# Reshaping a minibinder for fission yeast cofilin

Target, cofilin from Schizosaccharomyces pombe: MSFSGVKVSPECLEAFQELKLGKSLRYVVFKMNDTKTEIVVEKKSTDKDFDTFLGDLPEKDCRYAIYDFEFNLGEGVRNKIIFISWSPDVAPIKSKMVYSSSKDTLRRAFTGIGTDIQATDFSEVAYETVLEKVTRK

Starting minibinder, 84 residues: KRQEMREFTELYQFLQLFAALLGKRDKTPRLQAVINKFLRDIEATYRYYYAAGEGLAGMEALDRAFNRFLRAFNRVQDEEDEAQ

The two are predicted to dock like this:
């Protein structure tokens, strides 16, 4: 198994562009294919409910995601695209190794990401936690 | 069991290769120190559990060592990115 050889499928960049420019997608979830040789799109969603997004992160395996995070601090609605690397402690160790070593390959393809989040449990991607990180100066 | 010991040794070797390849990616001194501590941790774990003949417990201990490593690596990376 080669960590340095993981490819990014063209659909990943297409989904990112759709989210960034199309304004209809709220989030996209990415995963490794079964052989862990390519990062692919698992799900694209327009659902604005943040808890729906959290429900798409598996408790026992790794994922990447992008989310068009909408928030209002009293001065109007603002949006920032966040990149999430999801690596729960209980995920298979081979999965954790491949995702951690491949993160930069995927992340580099996405221009305009405002905030990066690395999470090992749901508390690190809770709405309030994400809000704090997105609004940090 | 003999298969559990083989899997334990293979996992240890895999983690060594992973850490070696990660170190070749031109890491900062702080990140390299985290990688080096990880290598020491898994070597100590491997020697202890291999001598005890406890492959399953050994693999669980390697998994815990990886979780500690990943958390430390991510923390140092975040701190270095914020300093930029």
């Amino acid at each position: 198994m080669s960590f340095s050889g993981v490819k990014v499928s063209p659909e990943c960049l297409e989904a990112f562009q759709e989210l960034k420019l199309g304004k209809s997608l709220r989030y996209v979830v990415f995963k490794m294919n079964d052989t862990k040789t390519e990062i692919v799109v698992e799900k694209k969603s327009t659902d604005k409910d943040f808890d729906t997004f959290l429900g798409d992160l598996p408790e026992k395996d790794c994922r990447y995601a992008i989310y068009d995070f909408e928030f209002n601090l009293g001065e109007g609605v603002r949006n920032k695209i966040i990149f999430i690397s999801w690596s729960p402690d209980v995920a298979p160790i081979k999965s954790k190794m491949v995702y951690s070593s491949s993160k930069d390959t995927l992340r580099r393809a996405f221009t305009g990401i405002g905030t990066d989040i690395q999470a090992t449990d749901f508390s690190e991607v809770a709405y309030e936690t994400v809000l704090e990180k997105v609004t940090r100066k | 069991k003999r298969q559990e010991m083989r899997e334990f040794t293979e996992l240890y070797q895999f983690l060594q290769l992973f850490a070696a390849l990660l170190g070749k990616r031109d890491k900062t001194p702080r990140l390299q120190a985290v990688i080096n501590k990880f290598l020491r941790d898994i070597e100590a774990t491997y020697r202890y559990y291999y001598a005890a003949g406890e492959g399953l417990a050994g693999m669980e201990a390697l998994d815990r060592a990886f979780n500690r490593f990943l958390r430390a690596f991510n923390r140092v990376q975040d701190e270095e990115d914020e300093a930029q």

The site centers on a cofilin helix that displays Ile93, Lys94, Lys96 and Met97, with Phe3 and Asp89 on nearby loops and Gln118 on a strand. The binder's first helix brings Leu11, Phe14, Leu15 and Phe18 to this surface. Its third helix adds Phe66 and the polar residues Asp63, Asn67, Arg71 and Asn74.

All structures and binding effects described here come from computer modelling, and none has been measured. Each step mutates the parent sequence, meaning the best design up to that point, and is compared with it.

## The center of the interface

What happens when the binder's Leu70, which only grazes cofilin's Ser87 and Ser100, becomes glutamine?

Leu70Gln is predicted to bind far more tightly and becomes the parent sequence. Gln70 lightly touches target Ser100 and Thr120. Elsewhere, binder Leu17, Phe18 and Asp78 gain contacts with cofilin's Phe3, Ser100 and Lys133, respectively, the last a salt bridge. An amide probably suits these hydroxyl-rich surroundings better than a hydrocarbon does, though its own sparse contacts hardly explain so large a gain.

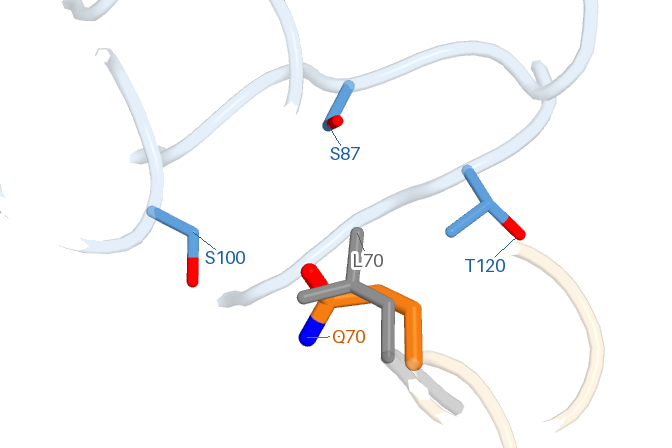
Leu70Gln is shown with the old side chain in gray, the new one in orange and target Ser87, Ser100 and Thr120 in blue. Only one of the repeated predictions is pictured each time, with dashes for its possible hydrogen bonds; a bond that most other predictions lack is treated as absent in the text.

How does Leu15Trp fare, given that the leucine rests against target Ile93 and Met97?

The mutation is predicted to be harmless, but it brings no benefit and is not kept. Trp15 touches cofilin's Met97 and loses Ile93, while neighboring binder residues trade contacts: Leu11 gains that methionine as Phe18 loses it. The patch seems to absorb the larger ring by rearranging.

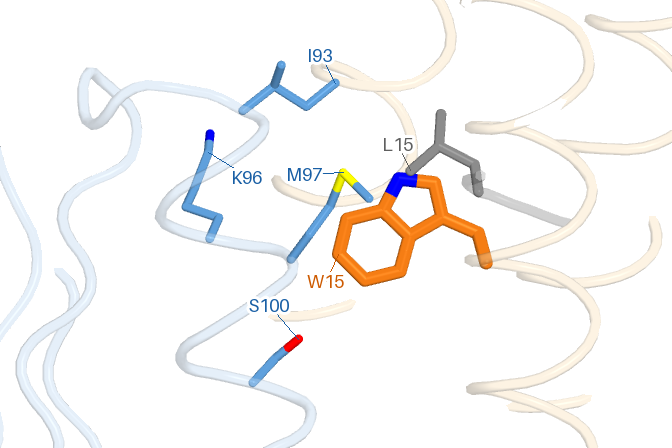
Leu15Trp appears beside target Ile93, Lys96, Met97 and Ser100.

What do Arg25Asn and Phe66Tyr do together?

Binder Arg25 hydrogen-bonds to the backbone of cofilin's Ser101, and Phe66 lies across target Ile93, Lys96 and Met97. The pair is computed to be unfavorable. Asn25 has no stable partner, while Tyr66 retains the ring's contacts and adds a hydrogen bond to the target's Lys96 backbone. Either the shorter reach at 25 or the cost of burying a hydroxyl at 66 could be responsible.

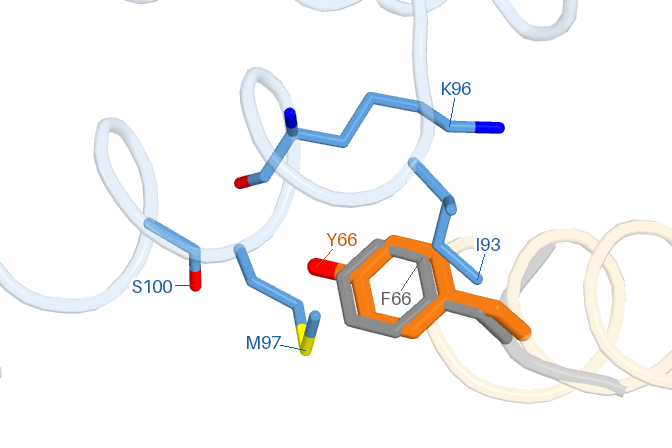
Phe66Tyr is drawn with cofilin's Ile93, Lys96, Met97 and Ser100.

## Polar contacts and the first helix's edge

What follows from combining Leu17Glu with Asn67Gln?

Binder Leu17 touches target Phe3. Asn67 sits against cofilin's Asp89, hydrogen-bonding to its backbone and to Lys96. This variant is predicted to bind much worse. It cannot be placed reliably on the target, so its contacts are unknown. Glutamine's extra methylene might misalign the amide, but this step cannot separate that effect from the new charge at 17.

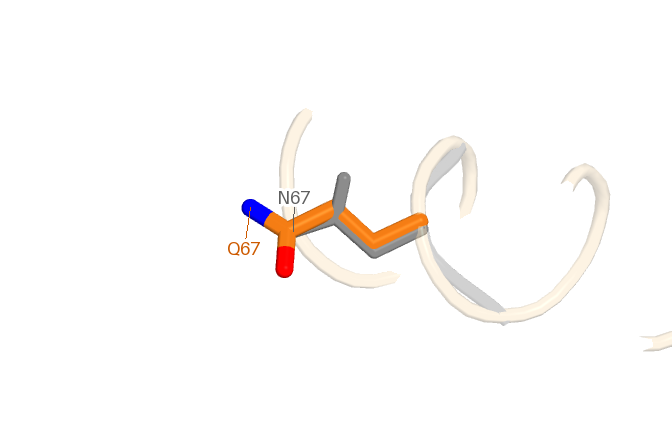
Asn67Gln is shown with the old binder laid onto the new pose and no target residue near enough to draw.

And Asn67Lys alone, which replaces the amide linking target Asp89 and Lys96?

It is predicted to diminish binding sharply. The binder adopts a different pose, in which Lys67 makes no lasting contact with cofilin. Asparagine can both donate and accept hydrogen bonds, whereas lysine's side chain only donates and would bring positive charge toward target Lys96. Losing that short, two-way link is the likely cause.

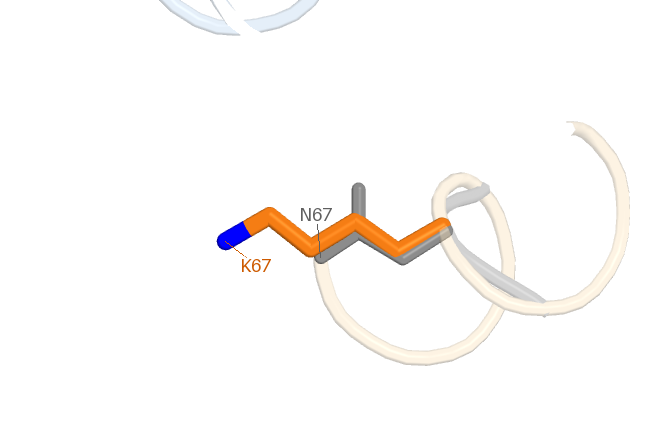
Asn67Lys appears with the old binder superimposed on the new pose and no cofilin residue within drawing range.

Do Leu17Ala and Arg25Glu make a difference, at residues that meet cofilin's Phe3 and the backbone of its Ser101?

Predicted binding is about the same, and the parent sequence stays. Ala17 still reaches target Phe3, while Glu25 gives up the hydrogen bond and lies near the negative charge of target Asp104. Such tolerance suggests that neither original side chain contributes much.

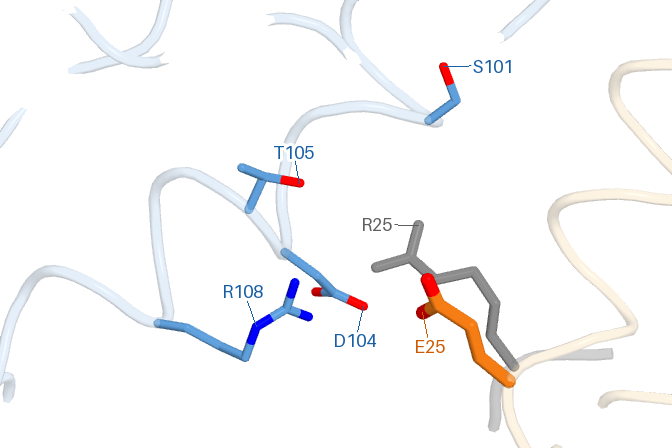
Arg25Glu is pictured with target Ser101, Asp104, Thr105 and Arg108.

What if the same two binder residues both become acidic, through Leu17Glu and Arg25Glu?

This pair is also computed to be neutral and is not retained. Glu17 stays against cofilin's Phe3, and Glu25 again neighbors its Asp104. Binder Gln70 gains a hydrogen bond to target Ser87 and closer contact with Thr120, while binder Asp78 switches its salt bridge from target Lys133 to Arg136. This edge may be exposed enough for water to soften the added charges.

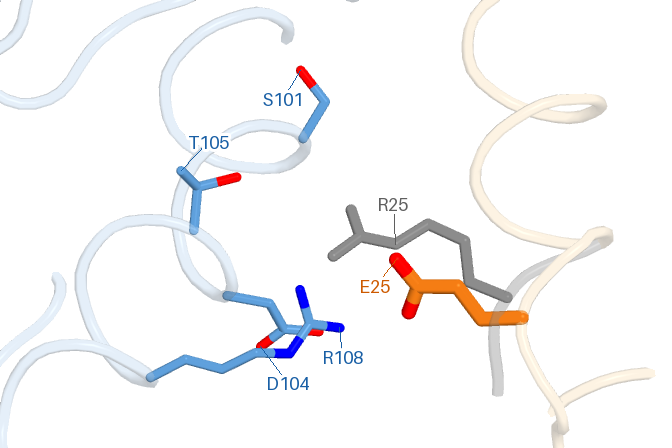
Cofilin's Ser101, Asp104, Thr105 and Arg108 accompany Arg25Glu in this close-up.

How does the binder respond when Asp63Tyr replaces a residue that touches target Ile93 and forms a salt bridge with Lys96?

The mutation is predicted to be very harmful. No dependable arrangement of the complex emerges, leaving no new contacts to interpret. A bulky, neutral ring cannot supply the carboxylate's charge, so the missing salt bridge is a plausible explanation.

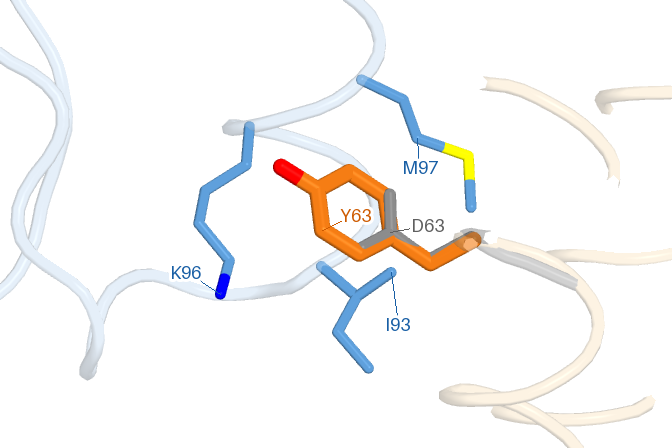
Asp63Tyr is shown with target Ile93, Lys96 and Met97, the old binder overlaid on the new pose.

## Along the two binding helices

What comes of pairing Phe14Leu with Leu22Met?

Binder Phe14 leans on cofilin's Lys94, and Leu22 has no consistent target contact. The pair is predicted to boost binding greatly, and both mutations join Gln70 in the parent sequence. Leu14 meets target Phe3 and Met97 as well as Lys94, and Met22 reaches target Ser101. Leucine may fit the hydrophobic patch better than a flat ring, while flexible methionine extends the interface. Their separate shares are unknown. The gain comes despite binder Asp81 now lying near the like-charged target Asp116.

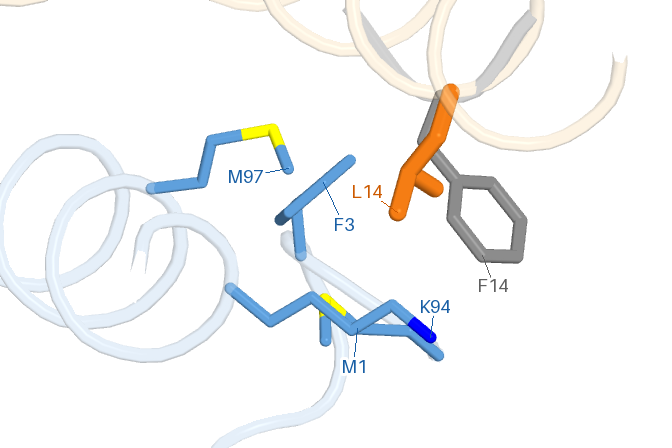
Phe14Leu is drawn among target Met1, Phe3, Lys94 and Met97.

Where do Met22Asn and Asn74Arg lead, replacing residues that rest on cofilin's Ser101 and Gln118, respectively?

This design is predicted to bind more weakly. Arg74 keeps the contact with target Gln118, hydrogen-bonds to its backbone and forms a salt bridge with target Glu124. However, Asn22 lets go of cofilin, and binder Leu14 and Glu82 lose target Met97 and Arg136. The lost packing may outweigh the new polar bonds, although neither mutation is tested alone.

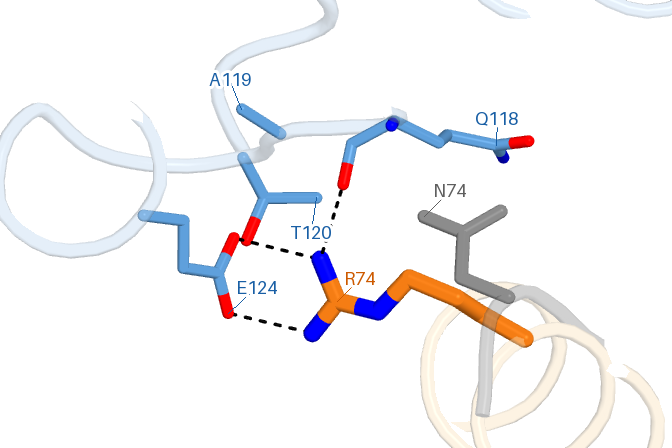
Asn74Arg appears with cofilin's Gln118, Ala119, Thr120 and Glu124.

What is the effect of Asp63Ile with Asn67Thr?

Both original residues bond to cofilin's Lys96, and Asn67 also holds the backbone of its Asp89. The combination is computed to be strongly unfavorable. Ile63 settles against target Ile93, which binder Leu11 and Leu15 no longer touch, and Thr67 merely brushes target Asp89 and Lys96. New hydrogen bonds from binder Gln70 and Gln77 apparently cannot make up for the dismantled polar network.

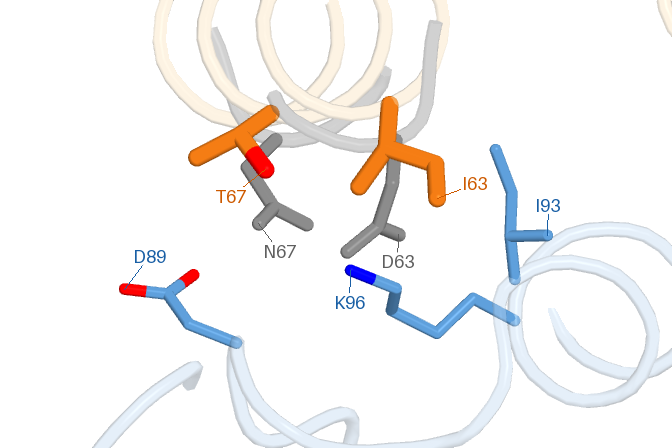
Asp63Ile and Asn67Thr are shown beside target Asp89, Ile93 and Lys96.

How about Met22Asp and Asn67Arg, which alter the contact with target Ser101 and the link to target Asp89 and Lys96?

Much weaker binding is predicted. Asp22 hydrogen-bonds to that serine, but Arg67 loses the asparagine's bonds and puts positive charge close to cofilin's Lys96. Binder Leu14 also loses target Met97, while Arg25 gains a salt bridge to target Asp104. The result resembles Asn67Lys, which points toward position 67 without clearing Asp22.

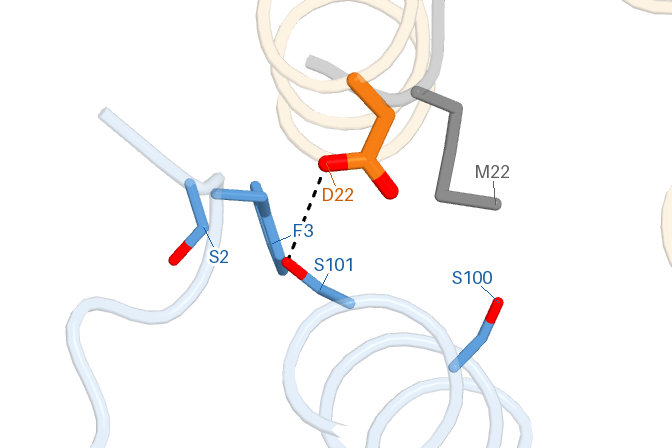
Met22Asp is pictured with cofilin's Ser2, Phe3, Ser100 and Ser101.

What happens if Asn67Arg comes with Leu15Trp instead?

In the parent sequence, Leu15 contacts target Ile93 and Met97, and Asn67 bridges target Asp89 and Lys96. These mutations are predicted to be severely harmful, and the binder's position is too uncertain to assign contacts. Since Leu15Trp alone is tolerated in an earlier parent, the arginine is the likelier cause.

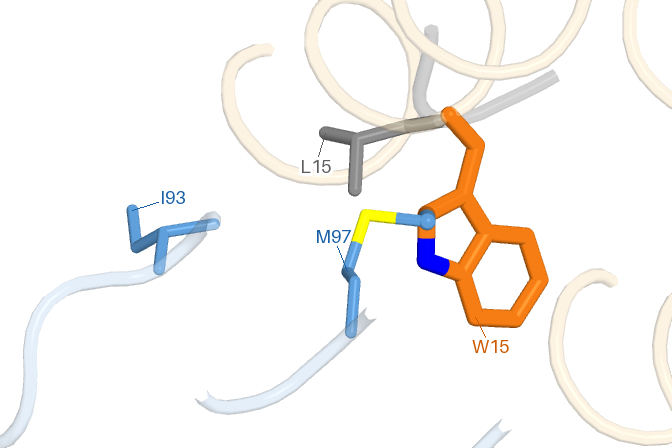
Leu15Trp is drawn next to target Ile93 and Met97.

## The rim and its neighbors

Does Gln77Tyr change anything, at a binder position that only skims cofilin's Gln118?

It is predicted to leave binding essentially unchanged and is set aside. Tyr77 makes glancing contact with target Lys103 and Gln118. Binder Asp81 moves from target Asp116 into a salt bridge with Lys137, while binder Glu82 loses target Arg136. The ring probably buries too little surface to matter.

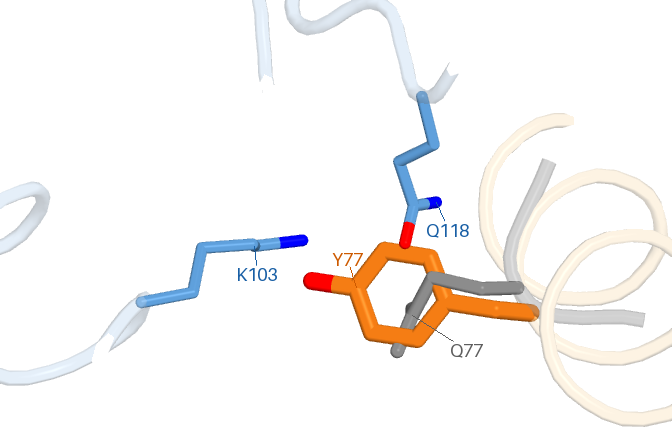
Gln77Tyr appears alongside cofilin's Lys103 and Gln118.

What results from Leu17Glu together with Asp26Tyr?

Binder Leu17 now only grazes target Phe3, and Asp26, in the loop after the first helix, has no regular partner on cofilin. The pair is predicted to be slightly helpful, and both enter the parent sequence. Glu17 keeps the faint contact, Tyr26 lies against target Asp104 and hydrogen-bonds to it, and binder Gln77 gains a hydrogen bond to target Gln118. A neutral donor plausibly suits that acidic neighbor better than aspartate does, though the tyrosine's effect is not isolated.

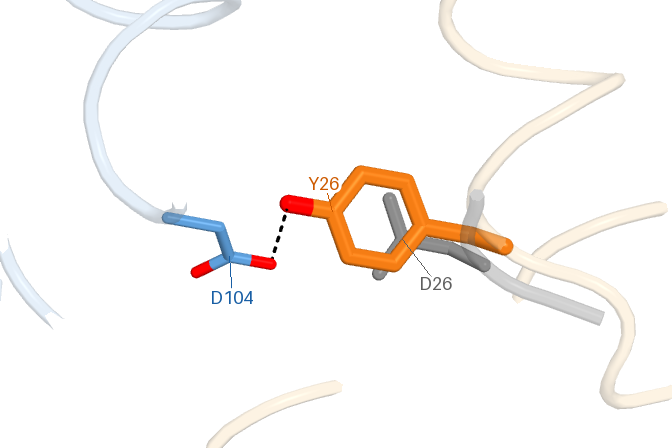
Asp26Tyr is shown with target Asp104.

How do two aromatic mutations, Asp63Phe and Asn74Tyr, fare on the third helix?

Asp63 pairs with cofilin's Lys96, and Asn74 touches its Gln118. The variant is predicted to bind far worse. The binder docks differently, with Phe63 against target Lys96 and Met97, and Tyr74 against target Lys103, Arg107 and Asp116. As with the other replacements at 63, losing the salt bridge probably matters, although Tyr74 may contribute.

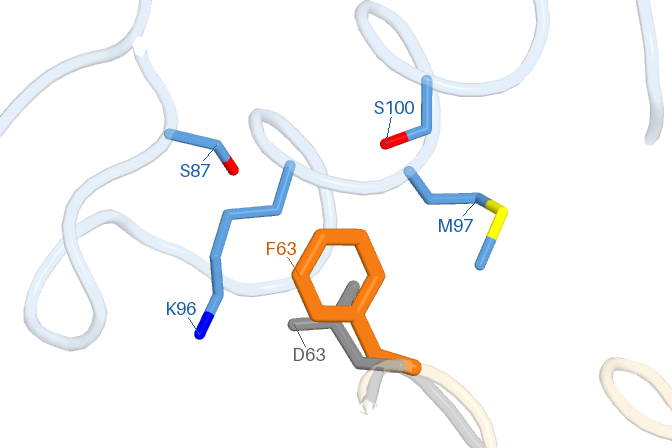
Asp63Phe is drawn with target Ser87, Lys96, Met97 and Ser100, the old binder laid onto the new pose.

What do Leu21Phe and Arg25Glu bring, where the leucine touches cofilin's Phe3 and the arginine bonds to the backbone of its Ser101?

They are computed to make little difference, so the parent sequence stands. Phe21 spreads across target Phe3, Ser4 and Ser101, and the binder's third helix gains contacts with target Lys103 and Lys137. Meanwhile, Glu25 sits near the like-charged target Asp104, which binder Tyr26 releases. The gains and losses may cancel.

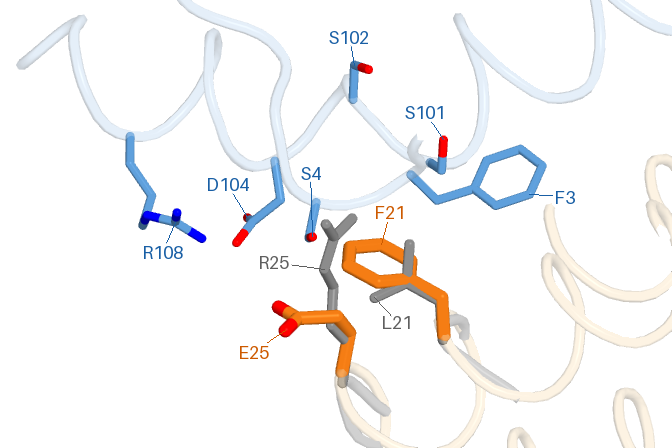
Leu21Phe and Arg25Glu appear with cofilin's Phe3, Ser4, Ser101, Ser102, Asp104 and Arg108.

## The whole interface

The best design overall carries Phe14Leu, Leu17Glu, Leu22Met, Asp26Tyr and Leu70Gln. It is predicted to bind far more tightly than the start, with a confidently modelled interface.

Its sequence is: KRQEMREFTELYQLLQEFAALMGKRYKTPRLQAVINKFLRDIEATYRYYYAAGEGLAGMEALDRAFNRFQRAFNRVQDEEDEAQ

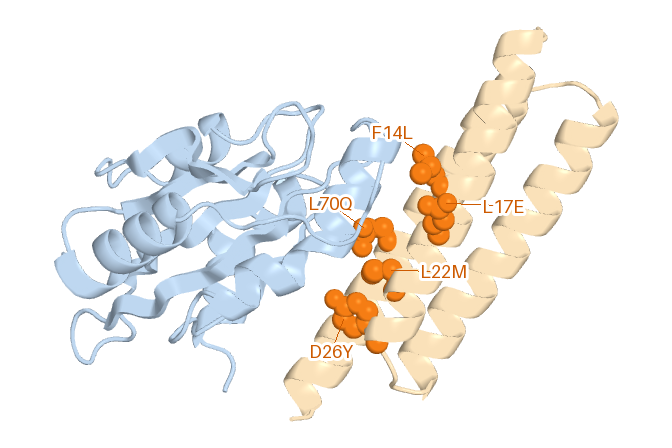
The final complex shows cofilin in pale blue and the binder in pale orange, with side chains that differ from the start as orange spheres.

The predictions favor a hydrophobic face over cofilin's Phe3, Ile93 and Met97, supplied by binder Leu11, Leu14, Leu15, Phe18 and Phe66. Leucine at 14 and methionine at 22 are favored as a pair. Larger rings at 15, 21 or 77 show no computed advantage in the variants tried.

Beside that face, the predictions favor short polar side chains: Asp63 to pair with target Lys96, and Asn67 to link that lysine to the backbone of target Asp89. Every variant replacing either is predicted to bind far worse. Position 70 prefers glutamine to leucine, and in the final model it hydrogen-bonds to target Ser100.

The rim appears more forgiving, with binder positions 17 and 25 accepting glutamate, and Tyr26 with Glu17 giving a small predicted gain. The main things to avoid are hydrophobic or aromatic replacements at 63, a long positive side chain at 67, and new peripheral bonds that come at the expense of central contacts.